Redesigning a minibinder for a SnoaL-like domain, one round at a time

The target is a SnoaL-like domain-containing protein from Myxococcia.

Target sequence: MPTAEQMRSVLNRYLQGVTDHNVDAVLALLDDDVSVEDPVGGSAGTHVVGRDAVGEFFRKGFSRSQPHPTLTGPIHTTPGHEAAMAFTLGLTLGGQASEVDVIDVVEFNDAGKIVRLRAFWNPNEIRPAG

Starting binder sequence: DQVEELLEMYERIRKTMSLGEAAAYFASILNLAGNLPEVLKRLKKRDPAAFREAIKYIRENPDQFEDLDEDEV

Structure prediction before any mutation:
């Protein structure tokens, strides 16, 4: 099982991979059977299972929105195998600089790979930035 | 419901930018959220001018909207 320090390290690398729009860097942190809900309760195509399908989801997301996450507090760890973080996500949508506040809740396997990522945000809360 | 909330968001967006800018922005939000076909069908009925501008933007940016089947909207 990953330690709190290991979970923090993986999530910082995840955020850096998202910032760099580097799909391979993100995929390296994922279990083969990973699932992603982004956003939780979103429509078809926002609940994705399997490393290949998640890779395509991130490739499309990076291309469509050029995301840039900025933590708004510390990464919160647990004595178990889950951690959570809050960040403001910068986005470019239709040529408009935008942002939305997000909470990710993340579960890890025994090898310290991400097995489940649930992103809490609502599209109707996306706002112009700057 | 969720679709109606998104259409209300469009109405707020439209107050702050031109029709073309608002349609492009809204289409891009819907694409990210995975709601694009469902909301576009309702937008077509509710605001045909906005719908046409959204379709124009989608056609101009095919790589961003690769999952949309226009025949189903």
């Amino acid at each position: 099982m990953p330690t709190a320090e290991q979970m923090r390290s993986v999530l910082n690398r995840y955020l850096q991979g998202v910032t760099d729009h580097n799909v391979d860097a993100v995929l390296a942190l994922l279990d083969d059977d990973v699932s992603v809900e982004d956003p939780v309760g979103g429509s078809a195509g926002t609940h994705v299972v399997g490393r290949d399908a998640v890779g395509e989801f991130f490739r499309k997301g990076f291309s469509r929105s050029q995301p840039h996450p900025t933590l708004t507090g510390p990464i919160h760890t647990t004595p178990g195998h889950e951690a959570a973080m809050a960040f403001t996500l910068g986005l470019t949508l239709g040529g408009q600089a935008s942002e939305v506040d997000v909470i990710d809740v993340v579960e890890f396997n025994d090898a310290g790979k991400i097995v489940r990522l649930r992103a809490f945000w609502n599209p109707n809360e996306i706002r112009p930035a700057g | 419901d969720q679709v109606e909330e998104l259409l209300e968001m469009y109405e707020r967006i439209r107050k702050t930018m031109s029709l073309g800018e608002a349609a492009a922005y809204f289409a891009s939000i819907l694409n990210l959220a995975g709601n694009l076909p469902e909301v576009l069908k309702r937008l077509k009925k509710r605001d045909p001018a906005a719908f046409r501008e959204a379709i124009k933007y989608i056609r101009e940016n095919p790589d961003q909207f690769e999952d949309l089947d226009e025949d189903e909207v």

Everything reported here, structures and outcomes alike, is a computational prediction of binding and not the result of any assay.

The first round took the starting design as the reference and made one substitution, Q to M at position 64, in a loop near the binder's C-terminus. It is predicted to be neutral, so the reference stayed as it was. Q64 had met the target through its own backbone, which hydrogen-bonds to the target's R64, and M64 kept that bond. A contact made by the backbone does not depend directly on the side chain, which probably explains the small effect.

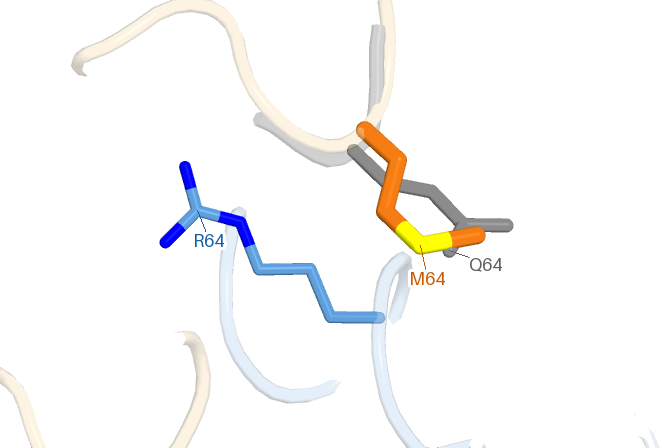
Q to M at position 64 of the binder, with the old side chain in gray, the new one in orange and the target's R64 in blue. The close-ups each come from a single predicted structure, whose polar contacts are dashed; some don't hold up in repeat predictions, and the text doesn't count them.

The next substitution was L to H at position 32, in the binder's second helix. It is predicted to bind more weakly, and the reference was kept. L32 had packed on the target's S65, L91, L93 and W121; H32 still reached L91, L93 and W121 but lost S65. Histidine is more polar than leucine, which probably suits this largely apolar patch less well.

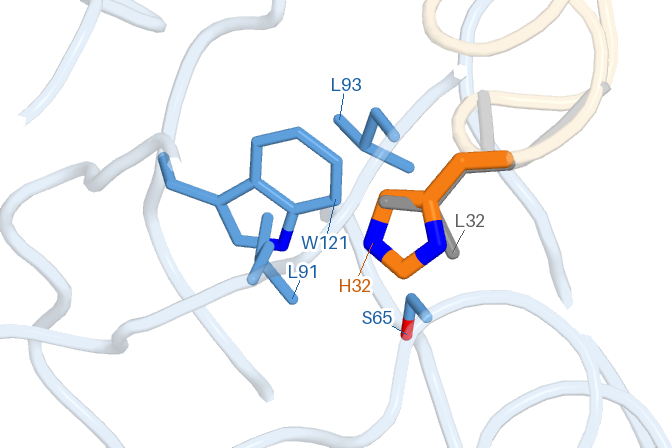
L to H at position 32, shown with S65, L91, L93 and W121 of the target.

Three substitutions were then made together: E to N at position 5 in the first helix, Y to R at position 25 in the second, and D to Q at position 67 in the C-terminal loop. The trio is computed to be unfavorable and was dropped. E5 had hydrogen-bonded to the target's N124, while N5 made only slight contact with it. R25 gave up Y25's packing on L93 but hydrogen-bonded to Q96, S98 and the backbone of A97. Q67 lost the salt bridges that D67 had formed with K60 and R64, as expected when a charge is removed, though the binder's E66 picked up both partners. The separate effects cannot be untangled.

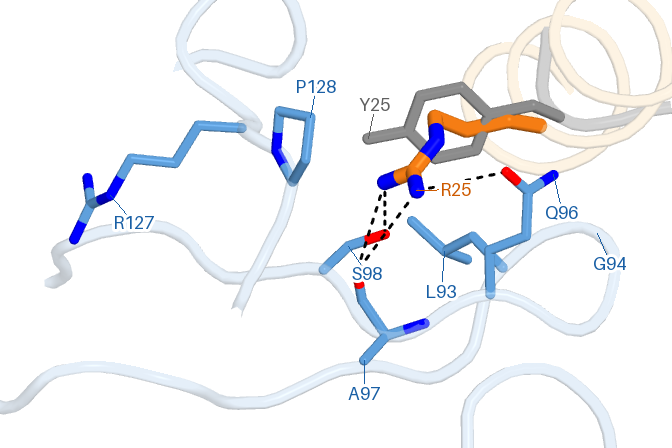
Y to R at position 25, with L93, G94, Q96, A97, S98, R127 and P128 of the target.

Another set of three followed: M to I at position 17, in the loop before the second helix, with N to Q at position 31 and L to Y at position 32, both within that helix. Together they are less likely to bind, by the model, and the reference stood. I17 gained packing on Q96. Q31 exchanged N31's packing on R64 for a backbone hydrogen bond to S43. Y32 kept W121 and added P39, but left S65, L91 and L93. That last loss may have mattered, since a larger, partly polar ring replaced a compact apolar side chain, but the round does not isolate it.

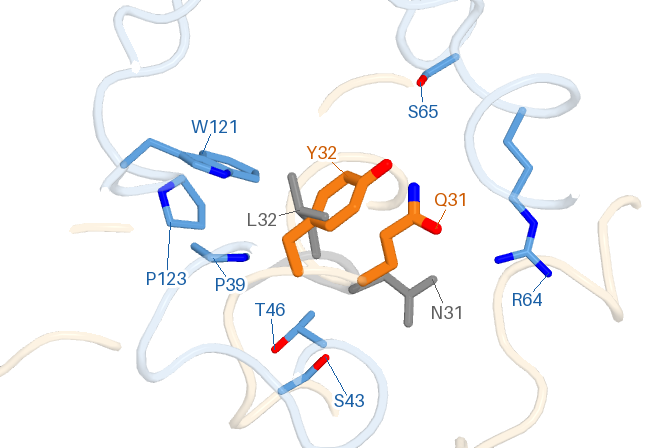
N to Q at position 31 and L to Y at position 32, the old binder laid onto the new pose, with P39, S43, T46, R64, S65, W121 and P123 of the target.

Position 5 came up again, now alone, as E to Y. This substitution is predicted to be damaging, and it was not carried forward. E5's hydrogen bond to N124 gave way to packing of the tyrosine ring on the same residue, and the backbone bond from the binder's G34 to S43 disappeared. A bulky aromatic ring is probably a poorer partner for a polar asparagine than a side chain that can hydrogen-bond to it.

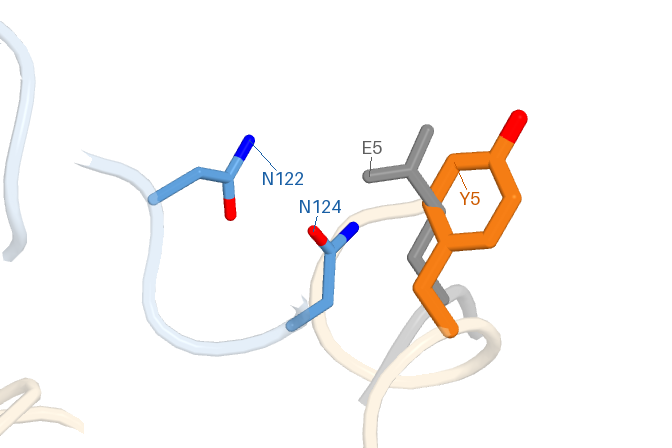
E to Y at position 5, beside N122 and N124 of the target.

The following round combined R to H at position 12 in the first helix with I to L at position 29 and A to L at position 33 in the second. The combination is predicted to bind more weakly, so the reference was unchanged. L29 moved its packing from I126 to L93. L33 kept A33's backbone bond to S43 and its packing on P123, and added W121. Elsewhere, E5 lost its bond to N124 and Y25 its bond to S98. The extra apolar contact evidently did not make up for the rest, but no single substitution can be blamed.

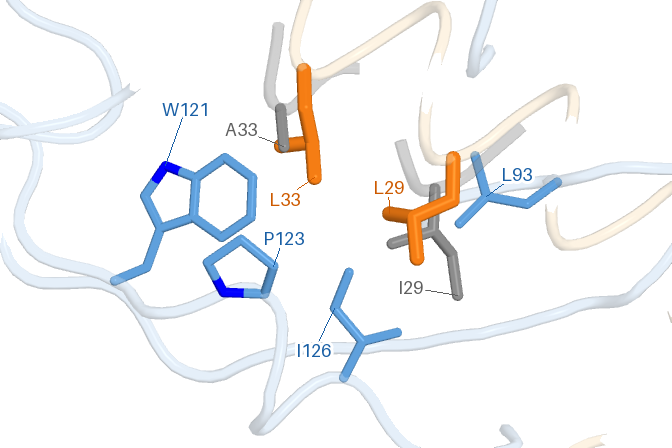
I to L at position 29 and A to L at position 33, with L93, W121, P123 and I126 of the target.

E to D at position 5, A to M at position 33 and E to Q at position 66, in the C-terminal loop, were tried next as a group. The group is computed to be unfavorable and was set aside. D5, one carbon shorter than E5, no longer held N124. M33 kept its packing on P123 but lost the backbone bond to S43. Q66, having no charge, could not keep E66's salt bridge with R59. Any of these losses might contribute.

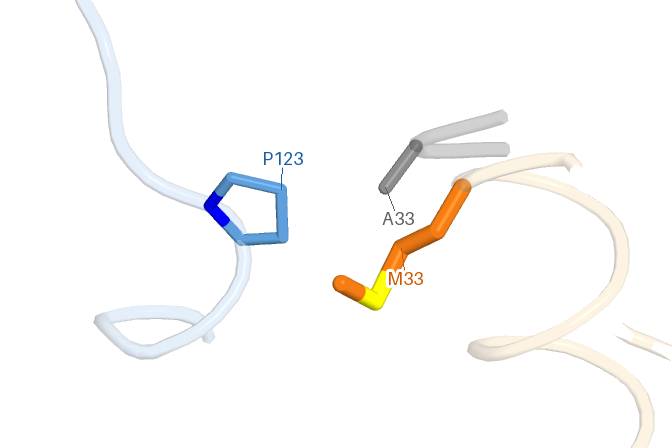
A to M at position 33, next to P123 of the target.

Then came A to P at position 24, I to T at position 29 and A to L at position 33, all in the second helix. The three together are predicted to be strongly damaging, and the reference remained. P24 touched G94 as lightly as A24 had. T29 lost I29's packing on I126, while L33 again added W121. The hydrogen bonds from E5 to N124 and from Y25 to S98 were both gone. Proline fits poorly within many helices and may have disturbed this one, but the round cannot confirm that.

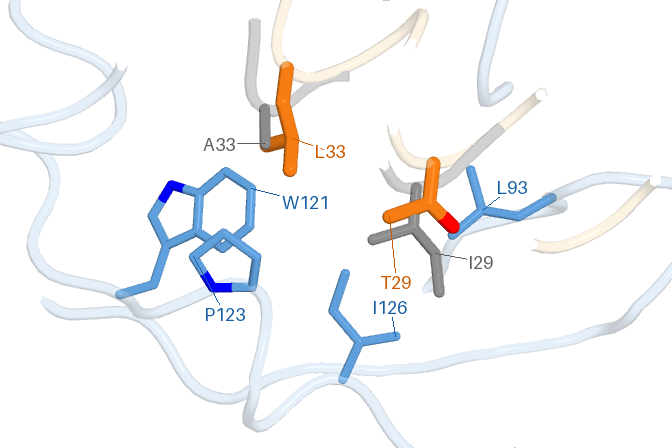
I to T at position 29 and A to L at position 33, with L93, W121, P123 and I126 of the target.

A single substitution, Y to G at position 25, was next. It is less likely to bind, by the model, and was rejected. Y25 had packed on L93 and Q96 and hydrogen-bonded to S98; G25 only grazed L93 and G94. Glycine has no side chain with which to fill the space left by the ring, and this is the likely reason.

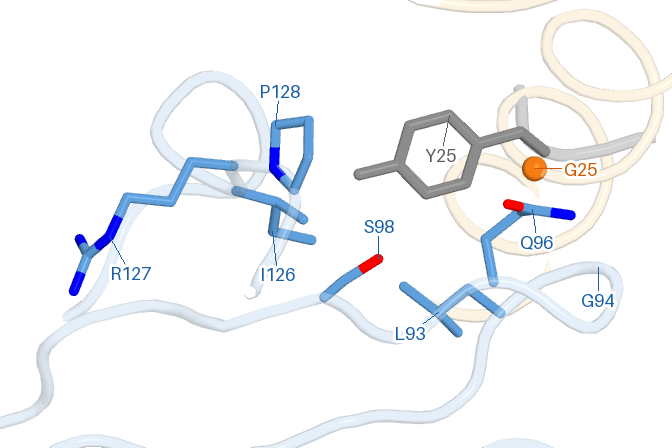
Y to G at position 25, with L93, G94, Q96, S98, I126, R127 and P128 of the target.

Another trio joined N to Q at position 31, Q to D at position 64 and D to W at position 67. The model sees little difference overall, and the reference was retained. D64 kept the backbone bond to R64, Q31 lost most of N31's contact with R64, and W67 lost both of D67's salt bridges. E66, however, now paired with K60 and R64. This neighboring acid may have compensated for the missing one, which would help explain the neutral result.

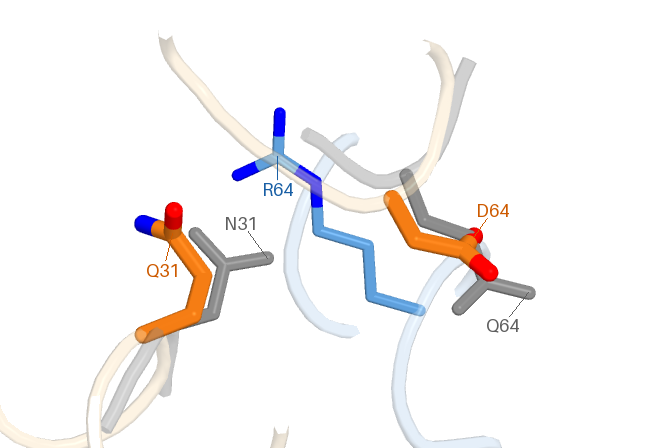
N to Q at position 31 and Q to D at position 64, around R64 of the target.

S to T at position 28, in the second helix, was tested alone. It is predicted to bind far more weakly, and the reference held. S28 had packed on L93 and hydrogen-bonded to the backbone of G94; T28 kept the packing and lost the bond. L32 also lost S65 and L91. The cause could be the missing bond or threonine's extra methyl group, and this round alone cannot say which.

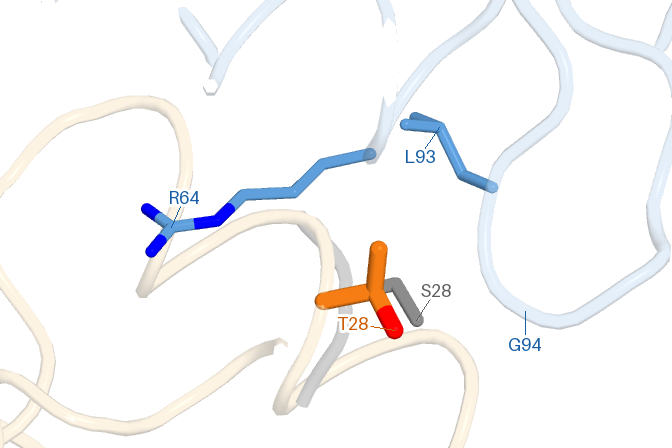
S to T at position 28, with R64, L93 and G94 of the target.

E to N at position 5, seen earlier only in company, was now made by itself. It is predicted to bind more tightly, and N5 became part of the reference. The hydrogen bond to N124 was replaced by packing on that residue. Nearby, the binder's Q2 bonded to N122 and R12 to the backbone of N124, while L32 lost W121. A small, uncharged, polar side chain probably suits N124 better than a charged or bulky one.

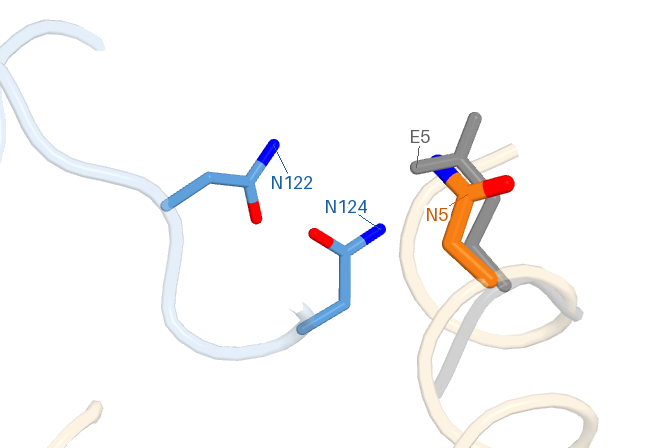
E to N at position 5, beside N122 and N124 of the target.

With N5 in place, position 28 was changed from S to G. The substitution is predicted to be tolerated, with no clear gain, so S28 stayed. G28 lost the bond to G94's backbone and most of the contact with L93, while L32 regained W121 and M9 packed on I126. Since losing the bond cost little here, the added bulk of threonine is the likelier problem in the earlier change.

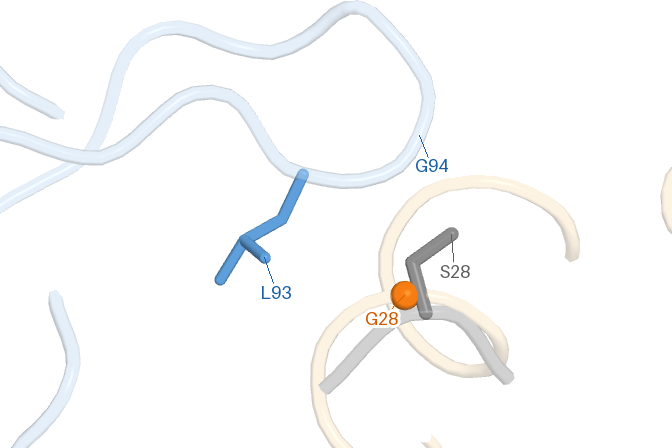
S to G at position 28, with L93 and G94 of the target.

A to W at position 24, near the start of the second helix, was the next substitution. It is computed to be highly unfavorable and was discarded. Both A24 and W24 made only slight contact with G94, so the listed contacts do not explain the result. The much larger side chain may be hard to accommodate, but that is only a guess.

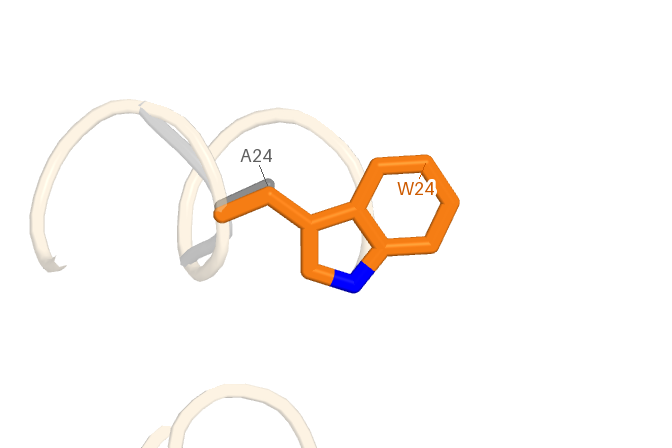
A to W at position 24, where no target residue lies close enough to be drawn.

L to H at position 32 was repeated against the reference carrying N5. It is predicted to be strongly damaging, and L32 was kept. H32 packed on L91, L93 and W121 but not S65, and the backbone bond from A33 to S43 was lost. Contact with W121 evidently did not compensate, in keeping with a preference for an apolar side chain here.

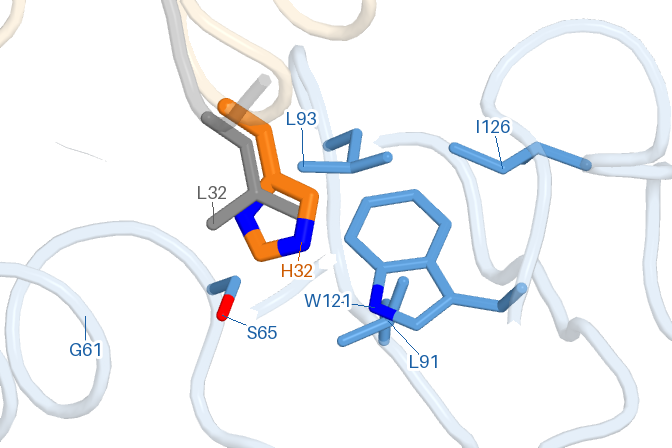
L to H at position 32 in the N5 background, with G61, S65, L91, L93, W121 and I126 of the target.

At position 25, Y was replaced by F. This is predicted to be advantageous, and F25 joined N5 in the reference. Y25 had packed on L93, Q96 and S98 and hydrogen-bonded to S98. F25 gave up the bond, kept the packing and extended it to I126 and P128. The ring without its hydroxyl is more apolar, which probably suits these added neighbors.

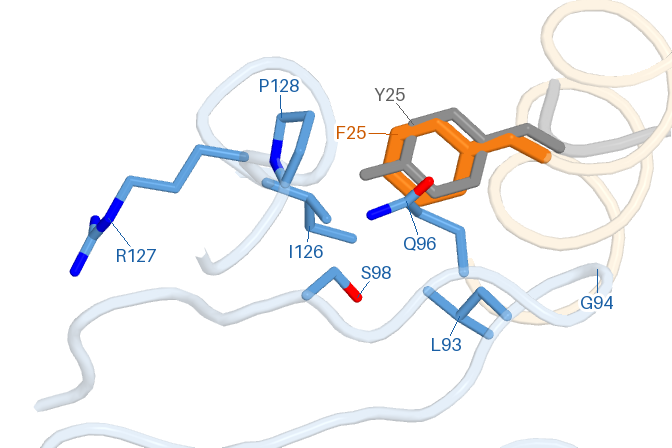
Y to F at position 25, with L93, G94, Q96, S98, I126, R127 and P128 of the target.

L to H at position 32 was then tried on the reference carrying both N5 and F25. The model again expects far weaker binding, and L32 remained. H32 exchanged S65 for W121 and still packed on L93. The number of neighbors hardly changed, so the polarity of the side chain is the more plausible explanation.

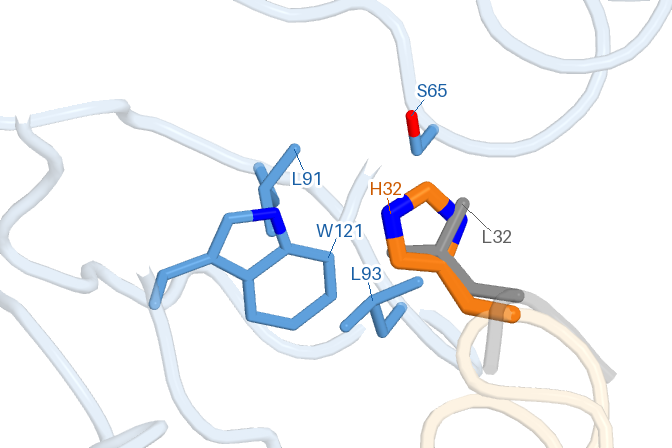
L to H at position 32 in the N5 and F25 background, with S65, L91, L93 and W121 of the target.

Three substitutions came together next: E to K at position 21 in the second helix, N to M at position 35 in the third, and Q to L at position 64 in the C-terminal loop. The set is computed to be favorable, and all three entered the reference. K21, like E21, had no steady contact with the target, and M35 touched S43 as lightly as N35 had. L64 kept the backbone bond to R64 and added packing on that residue. This is the clearest direct gain, but the round does not show which substitution was responsible.

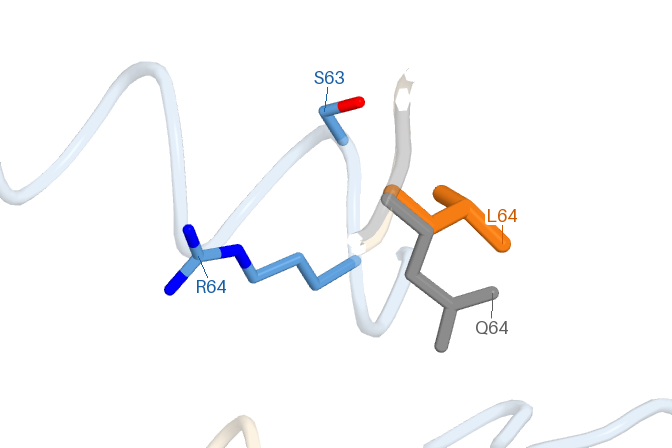
Q to L at position 64, with S63 and R64 of the target.

M to D at position 9, in the first helix, was the last substitution tried. It is predicted to be severely damaging and was not adopted. M9 had packed on P123, N124 and I126; D9 made only slight contact with N124. A short, charged side chain is probably a poor replacement for a long apolar one beside P123 and I126.

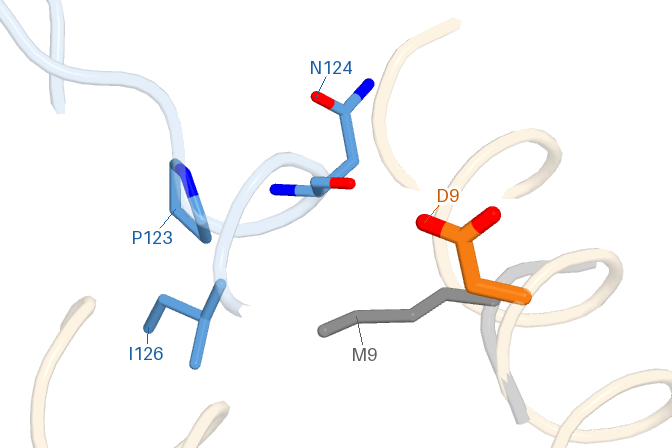
M to D at position 9, with P123, N124 and I126 of the target.

The best design is therefore the reference from before that round, carrying N5, K21, F25, M35 and L64. It is predicted to bind far more tightly than the starting design.

Final binder sequence: DQVENLLEMYERIRKTMSLGKAAAFFASILNLAGMLPEVLKRLKKRDPAAFREAIKYIRENPDLFEDLDEDEV

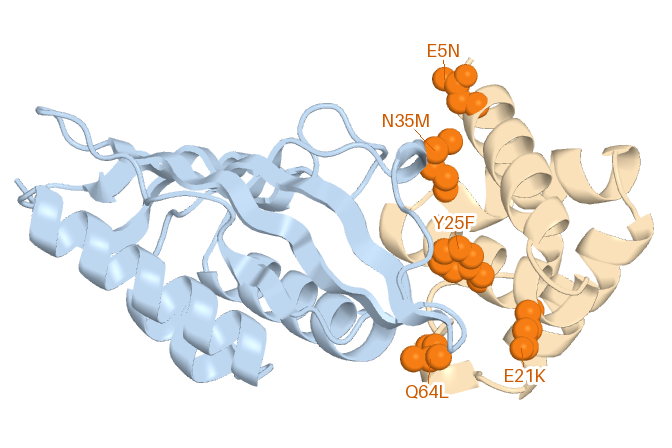
The whole final complex, with the target in pale blue, the binder in pale orange and the side chains that differ from the start as orange spheres.

For this target, the predictions favor a binder with an apolar core along its first two helices. Position 32 should stay leucine, facing S65, L93 and W121: histidine did worse each time it was tried, and tyrosine did worse in company. Position 25 wants an aromatic ring over L93, Q96, S98, I126 and P128, with phenylalanine preferred to tyrosine and glycine a poor substitute. Position 9 favors methionine against P123, N124 and I126, and an aspartate there should be avoided.

Small side chains are favored where the second helix runs close to G94. Serine or glycine is acceptable at position 28 but threonine is not, and position 24 should not carry tryptophan. At position 5, near N124, asparagine is preferred to glutamate, and tyrosine is best avoided.

At position 64 the backbone bond to R64 survived every side chain tried, so the choice there looks flexible; leucine adds packing, though its benefit was never isolated. Acidic residues at positions 66 and 67 suit the basic cluster of R59, K60 and R64, but their value is less certain, because they were changed only alongside other residues and one such set was neutral. E66 also lies close to the target's E56, a like charge that may offset part of its benefit. Positions 29 and 33 were likewise changed only in groups, so keeping isoleucine and alanine there is the cautious choice, not a demonstrated rule.